# Mutating a helical minibinder against a four helix bundle protein

The target is a four helix bundle protein from Chitinophagaceae, possibly one domain of it: MVIDPEPHLNTRMFDFEKLEVYQVTKTQNIEVLKFLFQQPGLNADFANQWKEVSMGTVINLAESTARMTHPEKKHFLTIARGNINSCVALMELGKEIGWIDRADL

The starting binder has 74 residues: MDKEFQKILEIEENIGENLAELLAVYEELEDDDDDDDDDEKEELKKEAKEIIKEIARLFKEARKYWKKIRKASQ

Structure prediction before any mutation:
Amino acid sequence: MVIDPEPHLNTRMFDFEKLEVYQVTKTQNIEVLKFLFQQPGLNADFANQWKEVSMGTVINLAESTARMTHPEKKHFLTIARGNINSCVALMELGKEIGWIDRADL
Amino acid sequence: MDKEFQKILEIEENIGENLAELLAVYEELEDDDDDDDDDEKEELKKEAKEIIKEIARLFKEARKYWKKIRKASQ
């Protein structure tokens, strides 16, 4: 592997919309992770699953924006969408069983 | 708050819908290589960019509500 002498020039601002979606997805999921760390009454297995799918959304959207071919983009978008659906399901479940309401001190 | 959680659920569902639309656009771009004209491909690429922009807006909106919940719980 040859070391690129100016690697940051090759990655800087190549696609503003792609960079923006990664940054806002990351910062939104940082807020989710901070919320989960501040919920001492939340079941650990439930919180860990939610953390995992929250991080998975960020990672797979980033991967999709970085890939060059449409089949690769579709692959990572499919995973990211599954993680979003899991986030919705976990939020609904946590709300219905009362874990989120109690944790909302 | 119950209100903030409900708003986030709606936003996350909208993100899911926009991801499904983006997948459909990439499916058309993948399948139409042989019989597309350049104008149709450019319109699909433009649509993909607008969907990505909407996804970013939705995540930014969800972040607002998460910040309210987190501050209320401090």
């Amino acid at each position: 592997m040859v070391i690129d002498p100016e690697p940051h020039l090759n990655t800087r601002m190549f696609d503003f919309e792609k960079l923006e979606v990664y940054q806002v997805t990351k910062t939104q999921n940082i807020e989710v992770l901070k919320f989960l760390f501040q919920q001492p009454g939340l079941n650990a297995d439930f919180a860990n699953q939610w953390k995992e799918v929250s991080m998975g959304t960020v990672i797979n959207l980033a991967e999709s924006t970085a890939r060059m071919t449409h089949p690769e983009k579709k692959h990572f978008l499919t995973i990211a969408r599954g993680n979003i659906n899991s986030c919705v399901a976990l939020m609904e479940l946590g709300k219905e069983i009362g874990w989120i309401d109690r944790a909302d001190l | 708050m119950d209100k903030e959680f409900q708003k986030i659920l709606e936003i996350e569902e909208n993100i899911g819908e926009n991801l499904a639309e983006l997948l459909a656009v990439y499916e058309e771009l993948e399948d139409d290589d042989d019989d597309d004209d350049d104008d149709e491909k450019e319109e699909l690429k433009k649509e993909a960019k607008e969907i990505i922009k909407e996804i970013a807006r939705l995540f930014k909106e969800a972040r607002k509500y998460w910040k309210k919940i987190r501050k209320a719980s401090q």

The binder lays two helices across a largely helical site. Helix 1 runs from the target's hydrophobic Met91, Val88 and Ile84 toward its basic Arg81 and Lys74. Helix 2 follows the target from Glu17 and Val21 past Gln28 to Phe35.

All structures and outcomes here are computed, not measured: each effect reflects how a structure prediction model rates the interface. Every step mutates the working design, the best so far, and is compared with it.

## Step 1: K49M

K49M, in helix 2, leaves predicted binding unchanged. Lys49 has no stable target contact, and methionine only grazes the target's Glu17. The starting sequence remains the working design.

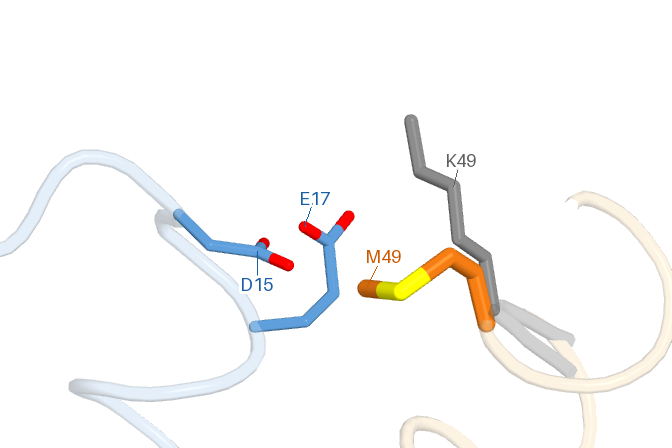
K49M beside target Asp15 and Glu17, with the old side chain gray, the new one orange and target residues blue. Here and below, any dashes link polar atoms that lie close in one sampled model; the text goes by what most predictions agree on, which may be fewer bonds.

## Step 2: E21L/A62S

With E21L/A62S the modelled interface improves, and both mutations are kept. In helix 2, Ala62 rests against the target's Gln28, whereas serine's hydroxyl forms a hydrogen bond with it. Position 21, in helix 1, has no lasting target contact as either glutamate or leucine. The hydrogen bond is the visible difference, but this step cannot show which mutation matters.

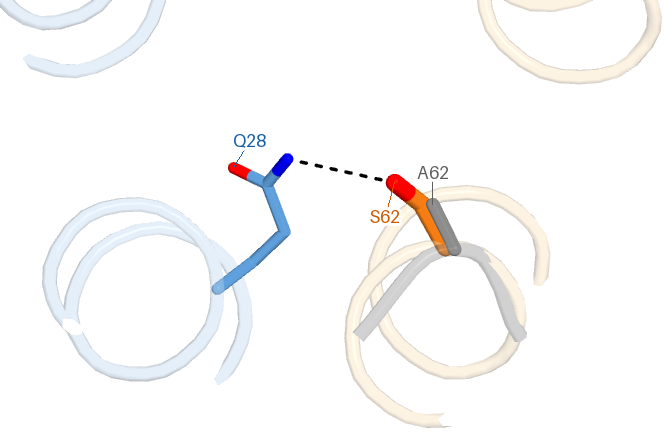
A62S beside target Gln28.

## Step 3: Y26H/F59V/I69V

Y26H/F59V/I69V gives a poorer predicted binder and is discarded. In helix 1, His26 gains a hydrogen bond to the target's His70 but lacks tyrosine's contact with target Leu77. In helix 2, Val59 no longer reaches target Leu61, while Val69 still touches target Phe35. All three side chains shrink, so lost hydrophobic packing is a plausible cause.

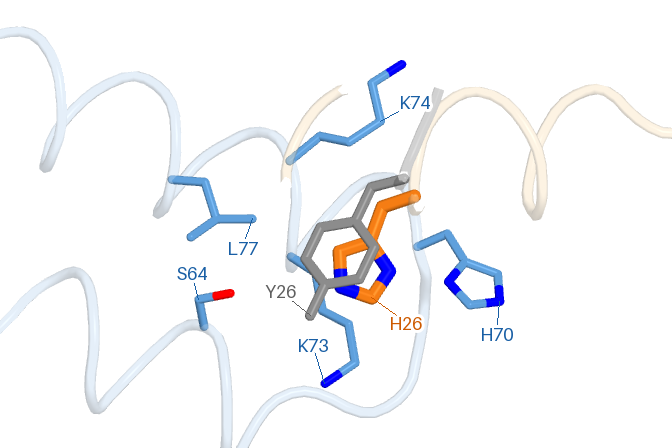
Y26H among target His70, Lys73, Lys74 and Leu77.

## Step 4: E12P/E30D/R63F

Predicted affinity is lower with E12P/E30D/R63F, so the working design stays. Pro12 lies against the target's Ile84, Val88 and Met91, but proline lacks a backbone amide hydrogen and may strain helix 1. Asp30 preserves the salt bridge to target Lys74. Phe63 gives up arginine's hydrogen bond to target Thr27 and adds contact with target Glu31. Any of the three could contribute.

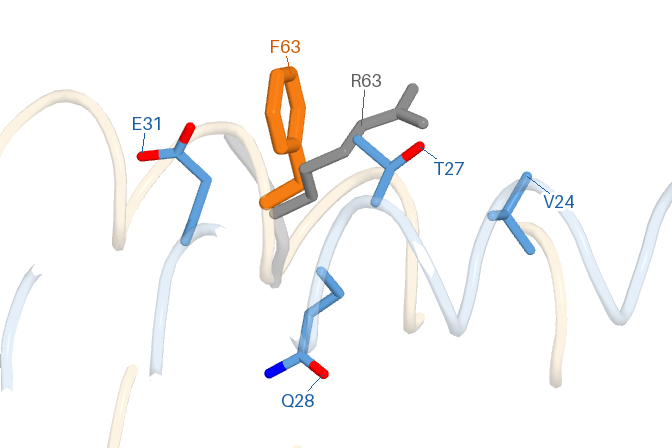
R63F near target Thr27, Gln28 and Glu31.

## Step 5: Q6W

Q6W makes no appreciable difference to predicted affinity and is not kept. Early in helix 1, Gln6 brushes the target's Lys95, and tryptophan leans on it more fully. Covering this flexible lysine appears to offer little.

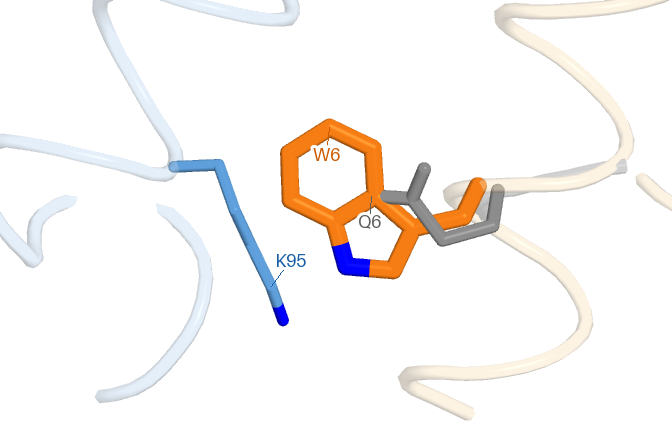
Q6W beside target Lys95.

## Step 6: F5Y/S62A

After F5Y/S62A, predicted binding is about the same, and neither mutation is adopted. Tyr5 retains phenylalanine's contacts with the target's Trp50, Met91, Lys95 and Ile100, adding a hydrogen bond to the Met91 backbone. Ala62 trades serine's hydrogen bond to target Gln28 for simple packing. The two effects may cancel, or both may be small.

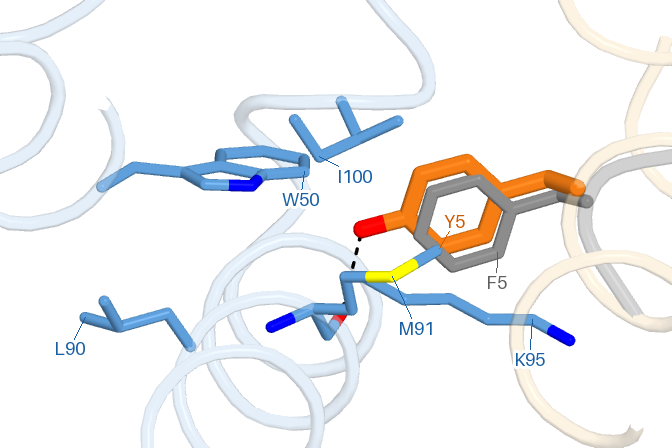
F5Y among target Trp50, Met91, Lys95 and Ile100.

## Step 7: I69V

I69V alone is predicted neither to stabilize nor to destabilize the complex, and Ile69 stays. Both side chains reach the target's Phe35 from late in helix 2, so the extra methyl group seems dispensable. The loss in step 3 therefore more likely comes from Y26H, F59V or both.

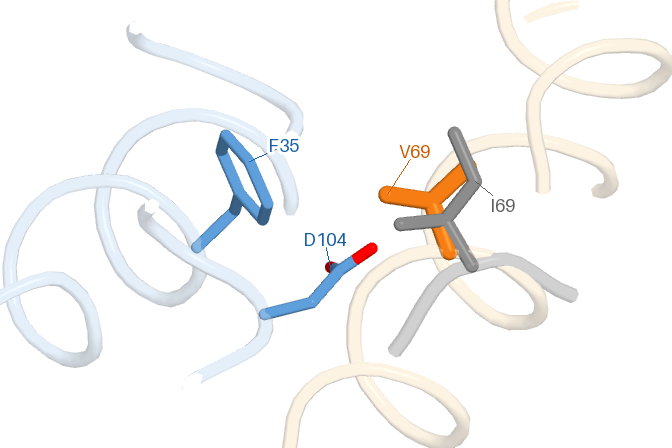
I69V with target Phe35 and Asp104.

## Step 8: L19F

L19F raises predicted affinity and joins the working design. From the middle of helix 1, Leu19 touches the target's Arg81 and Ile84. Phenylalanine holds these contacts and extends to target Thr57, Leu61, Leu77 and Ala80. The larger ring probably fills a mostly nonpolar hollow between target helices that leucine leaves partly empty.

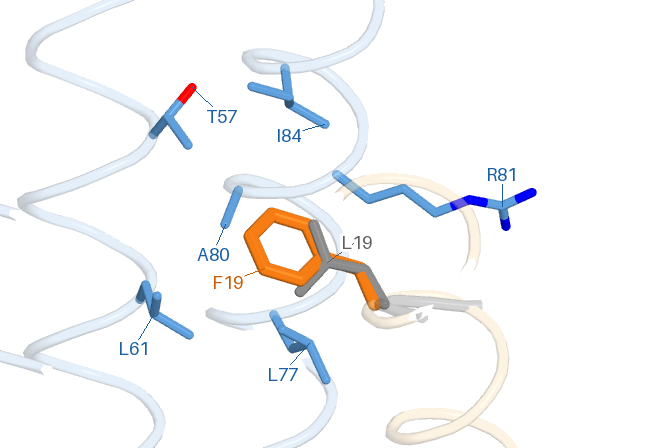
L19F among target Thr57, Leu61, Leu77, Ala80, Arg81 and Ile84.

## Step 9: F5Y

On its own, F5Y leaves the modelled interface no better or worse, so Phe5 remains. The hydroxyl again bonds to the backbone of the target's Met91, with the ring's packing preserved. A new hydrogen bond may only repay the cost of removing a polar group from water. The result also suggests that S62A has little effect in step 6.

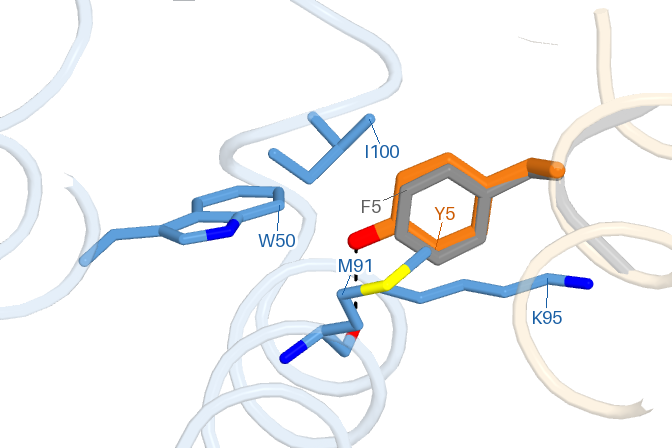
F5Y with target Trp50, Met91, Lys95 and Ile100.

## Step 10: D2E/L23E/A56L

D2E/L23E/A56L is predicted to stabilize the complex, and all three mutations carry forward. In helix 1, Glu23 keeps leucine's contacts with the target's Lys74 and Leu77, adding a hydrogen bond to target Thr78 and a salt bridge to target Arg81. The binder's nearby Glu27 also pairs with that lysine.

In helix 2, Ala56 touches only the target's Val21, whereas leucine spans target Glu20, Val21 and Val24. Glu2 loses aspartate's salt bridge to target Lys95 but also escapes the like charge of target Asp101. Better charge matching and fuller packing are both plausible reasons, though neither is tested separately.

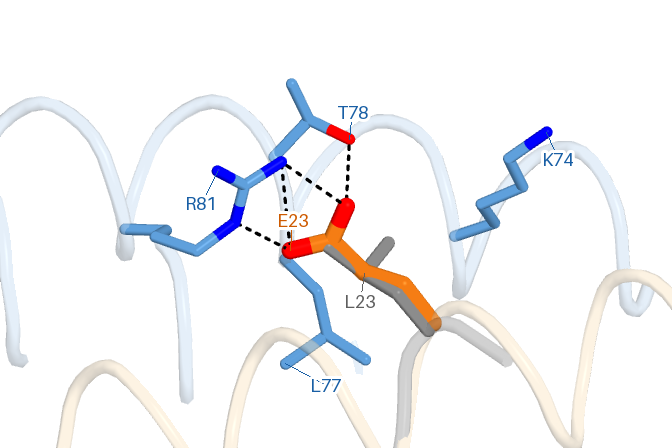
L23E among target Lys74, Leu77, Thr78 and Arg81.

## Step 11: L56H/Q74E

The modelled interface deteriorates with L56H/Q74E, and the pair is dropped. His56 still meets the target's Glu20 and Val24 but loses leucine's contact with target Val21. Position 74, at the binder's tail, has no stable partner before or after. A polar ring may suit the valine patch less well, although the tail's added charge could also matter.

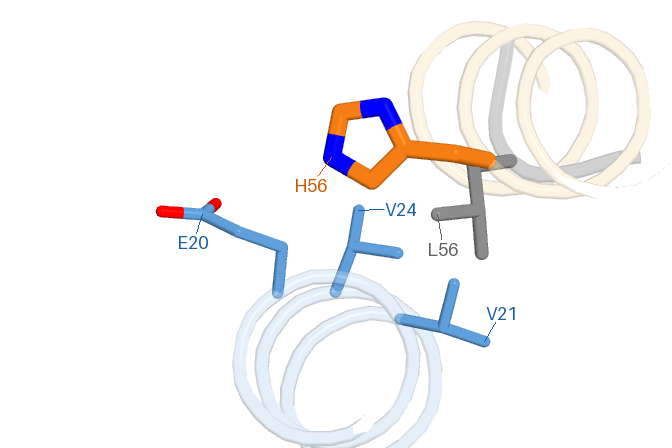
L56H beside target Glu20, Val21 and Val24.

## Step 12: L9F/I15V

L9F/I15V, both in helix 1, yields a comparable predicted binder and is not carried forward. Phe9 keeps leucine's contacts with the target's Val88 and Glu92 but loses target Met91. Val15 settles against target Ile84, which isoleucine only skims. These hydrophobic exchanges seem tolerated, at least together.

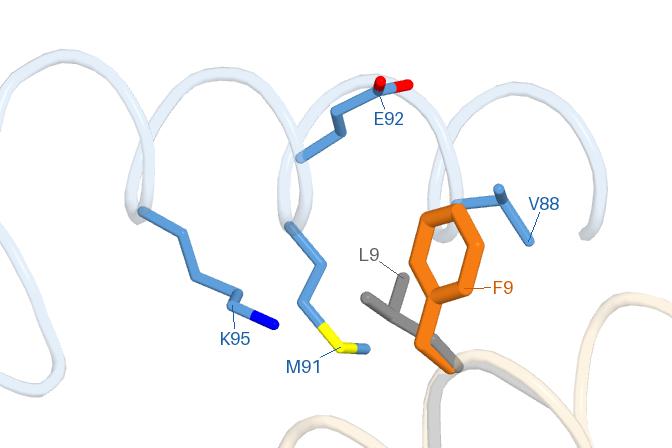
L9F near target Val88, Met91 and Glu92.

## Step 13: F19Y

Predicted binding is reduced by F19Y, so Phe19 is retained. Tyrosine occupies much the same hollow, contacting the target's Leu61, Ala80, Arg81 and Ile84, and forms a hydrogen bond to the backbone of target Thr57. Burying or accommodating the hydroxyl presumably costs more than that bond returns.

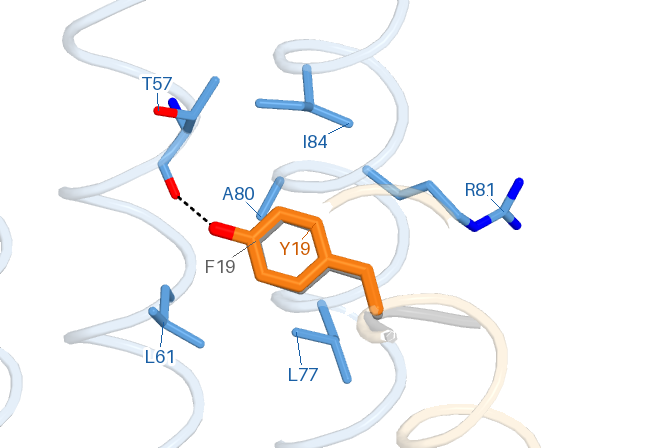
F19Y among target Thr57, Leu61, Ala80, Arg81 and Ile84.

## Step 14: E12H

E12H produces a poorer predicted binder and is set aside. In helix 1, Glu12 touches the target's Ile84, and histidine adds target Met91. Elsewhere, the binder's Phe59 loses contact with target Val58. These small shifts do not clearly explain the result.

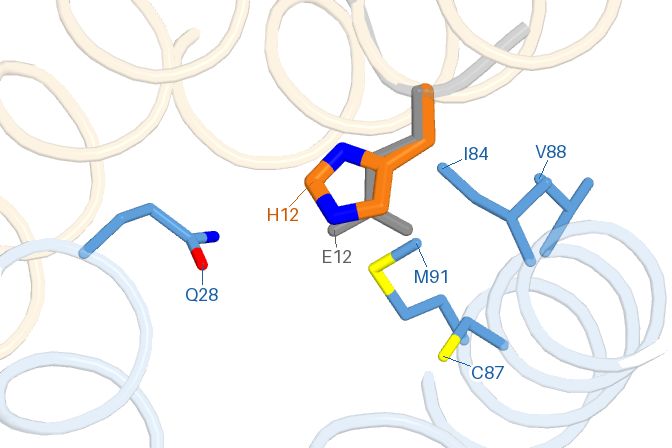
E12H near target Gln28, Ile84 and Met91.

## Step 15: I15S/R63M/Q74E

With I15S/R63M/Q74E, predicted affinity is far lower, and the working design stands. Ser15 loses isoleucine's light contact with the target's Ile84. Met63 keeps target Gln28 but loses target Thr27, and Glu74 has no steady partner. The binder also sits differently on the target. Serine might weaken the hydrophobic support of helix 1, but no single mutation can be blamed.

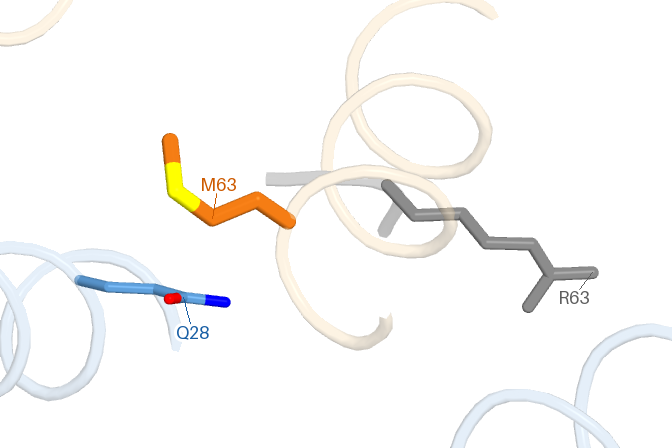
R63M beside target Gln28, with the old binder superimposed on the new pose.

## Step 16: E23P

E23P is predicted to destabilize the complex severely and is rejected. Proline still touches the target's Leu77 and Thr78, but glutamate's salt bridge to target Arg81, hydrogen bond to Thr78 and contact with target Lys74 all disappear. Proline probably also disturbs helix 1, so both side chain and backbone may contribute.

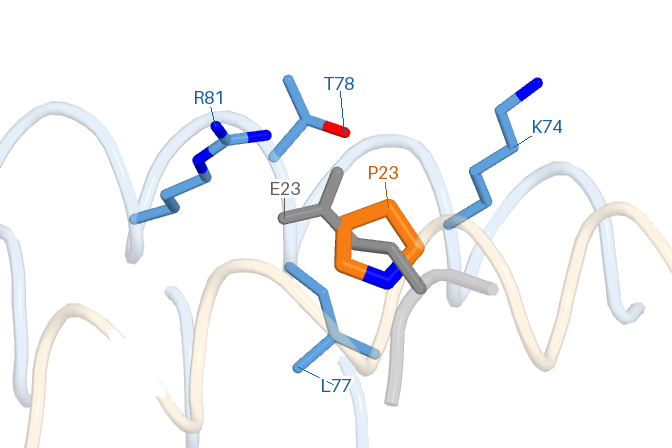
E23P among target Lys74, Leu77, Thr78 and Arg81.

## The final design

The best design emerges from step 10 and carries D2E/L19F/E21L/L23E/A56L/A62S. It is a far better predicted binder than the start, and its interface is modelled with confidence.

Its sequence is: MEKEFQKILEIEENIGENFALLEAVYEELEDDDDDDDDDEKEELKKEAKEIIKEILRLFKESRKYWKKIRKASQ

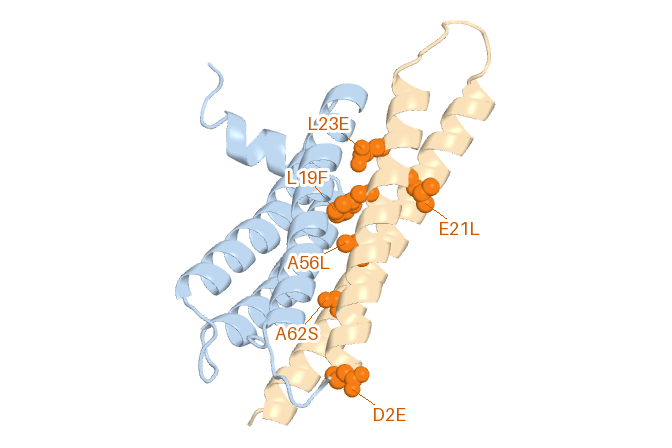
The final complex, with the target pale blue, the binder pale orange and side chains that differ from the start as orange spheres.

## What this target wants from a binder

On helix 1, the predictions most clearly favor phenylalanine at position 19, reaching toward the target's Leu61 and Ala80. It outperforms both the smaller leucine and the more polar tyrosine. The favored design also sets Glu23, Glu27 and Glu30 against the target's basic Arg81 and Lys74, with binder Tyr26 covering target Leu77.

On helix 2, the predictions favor sizeable hydrophobic side chains: Leu56 over the target's Val21 and Val24, and Phe59 reaching target Leu61. The binder's Ser62 and Arg63 meet the polar patch around target Gln28. Evidence for these four positions comes from combined mutations. Binder Trp66, never varied, lies against target Phe35 and Trp50.

Binder positions 5, 6, 49 and 69 tolerate the substitutions tried without predicted gain. The predictions argue against proline within helix 1 and histidine at position 12 and, less certainly, against shrinking the aromatic residues at 26 and 59 or making 15 and 56 polar. An extra hydrogen bond does not by itself raise predicted affinity, particularly when it brings a polar group into a hydrophobic hollow.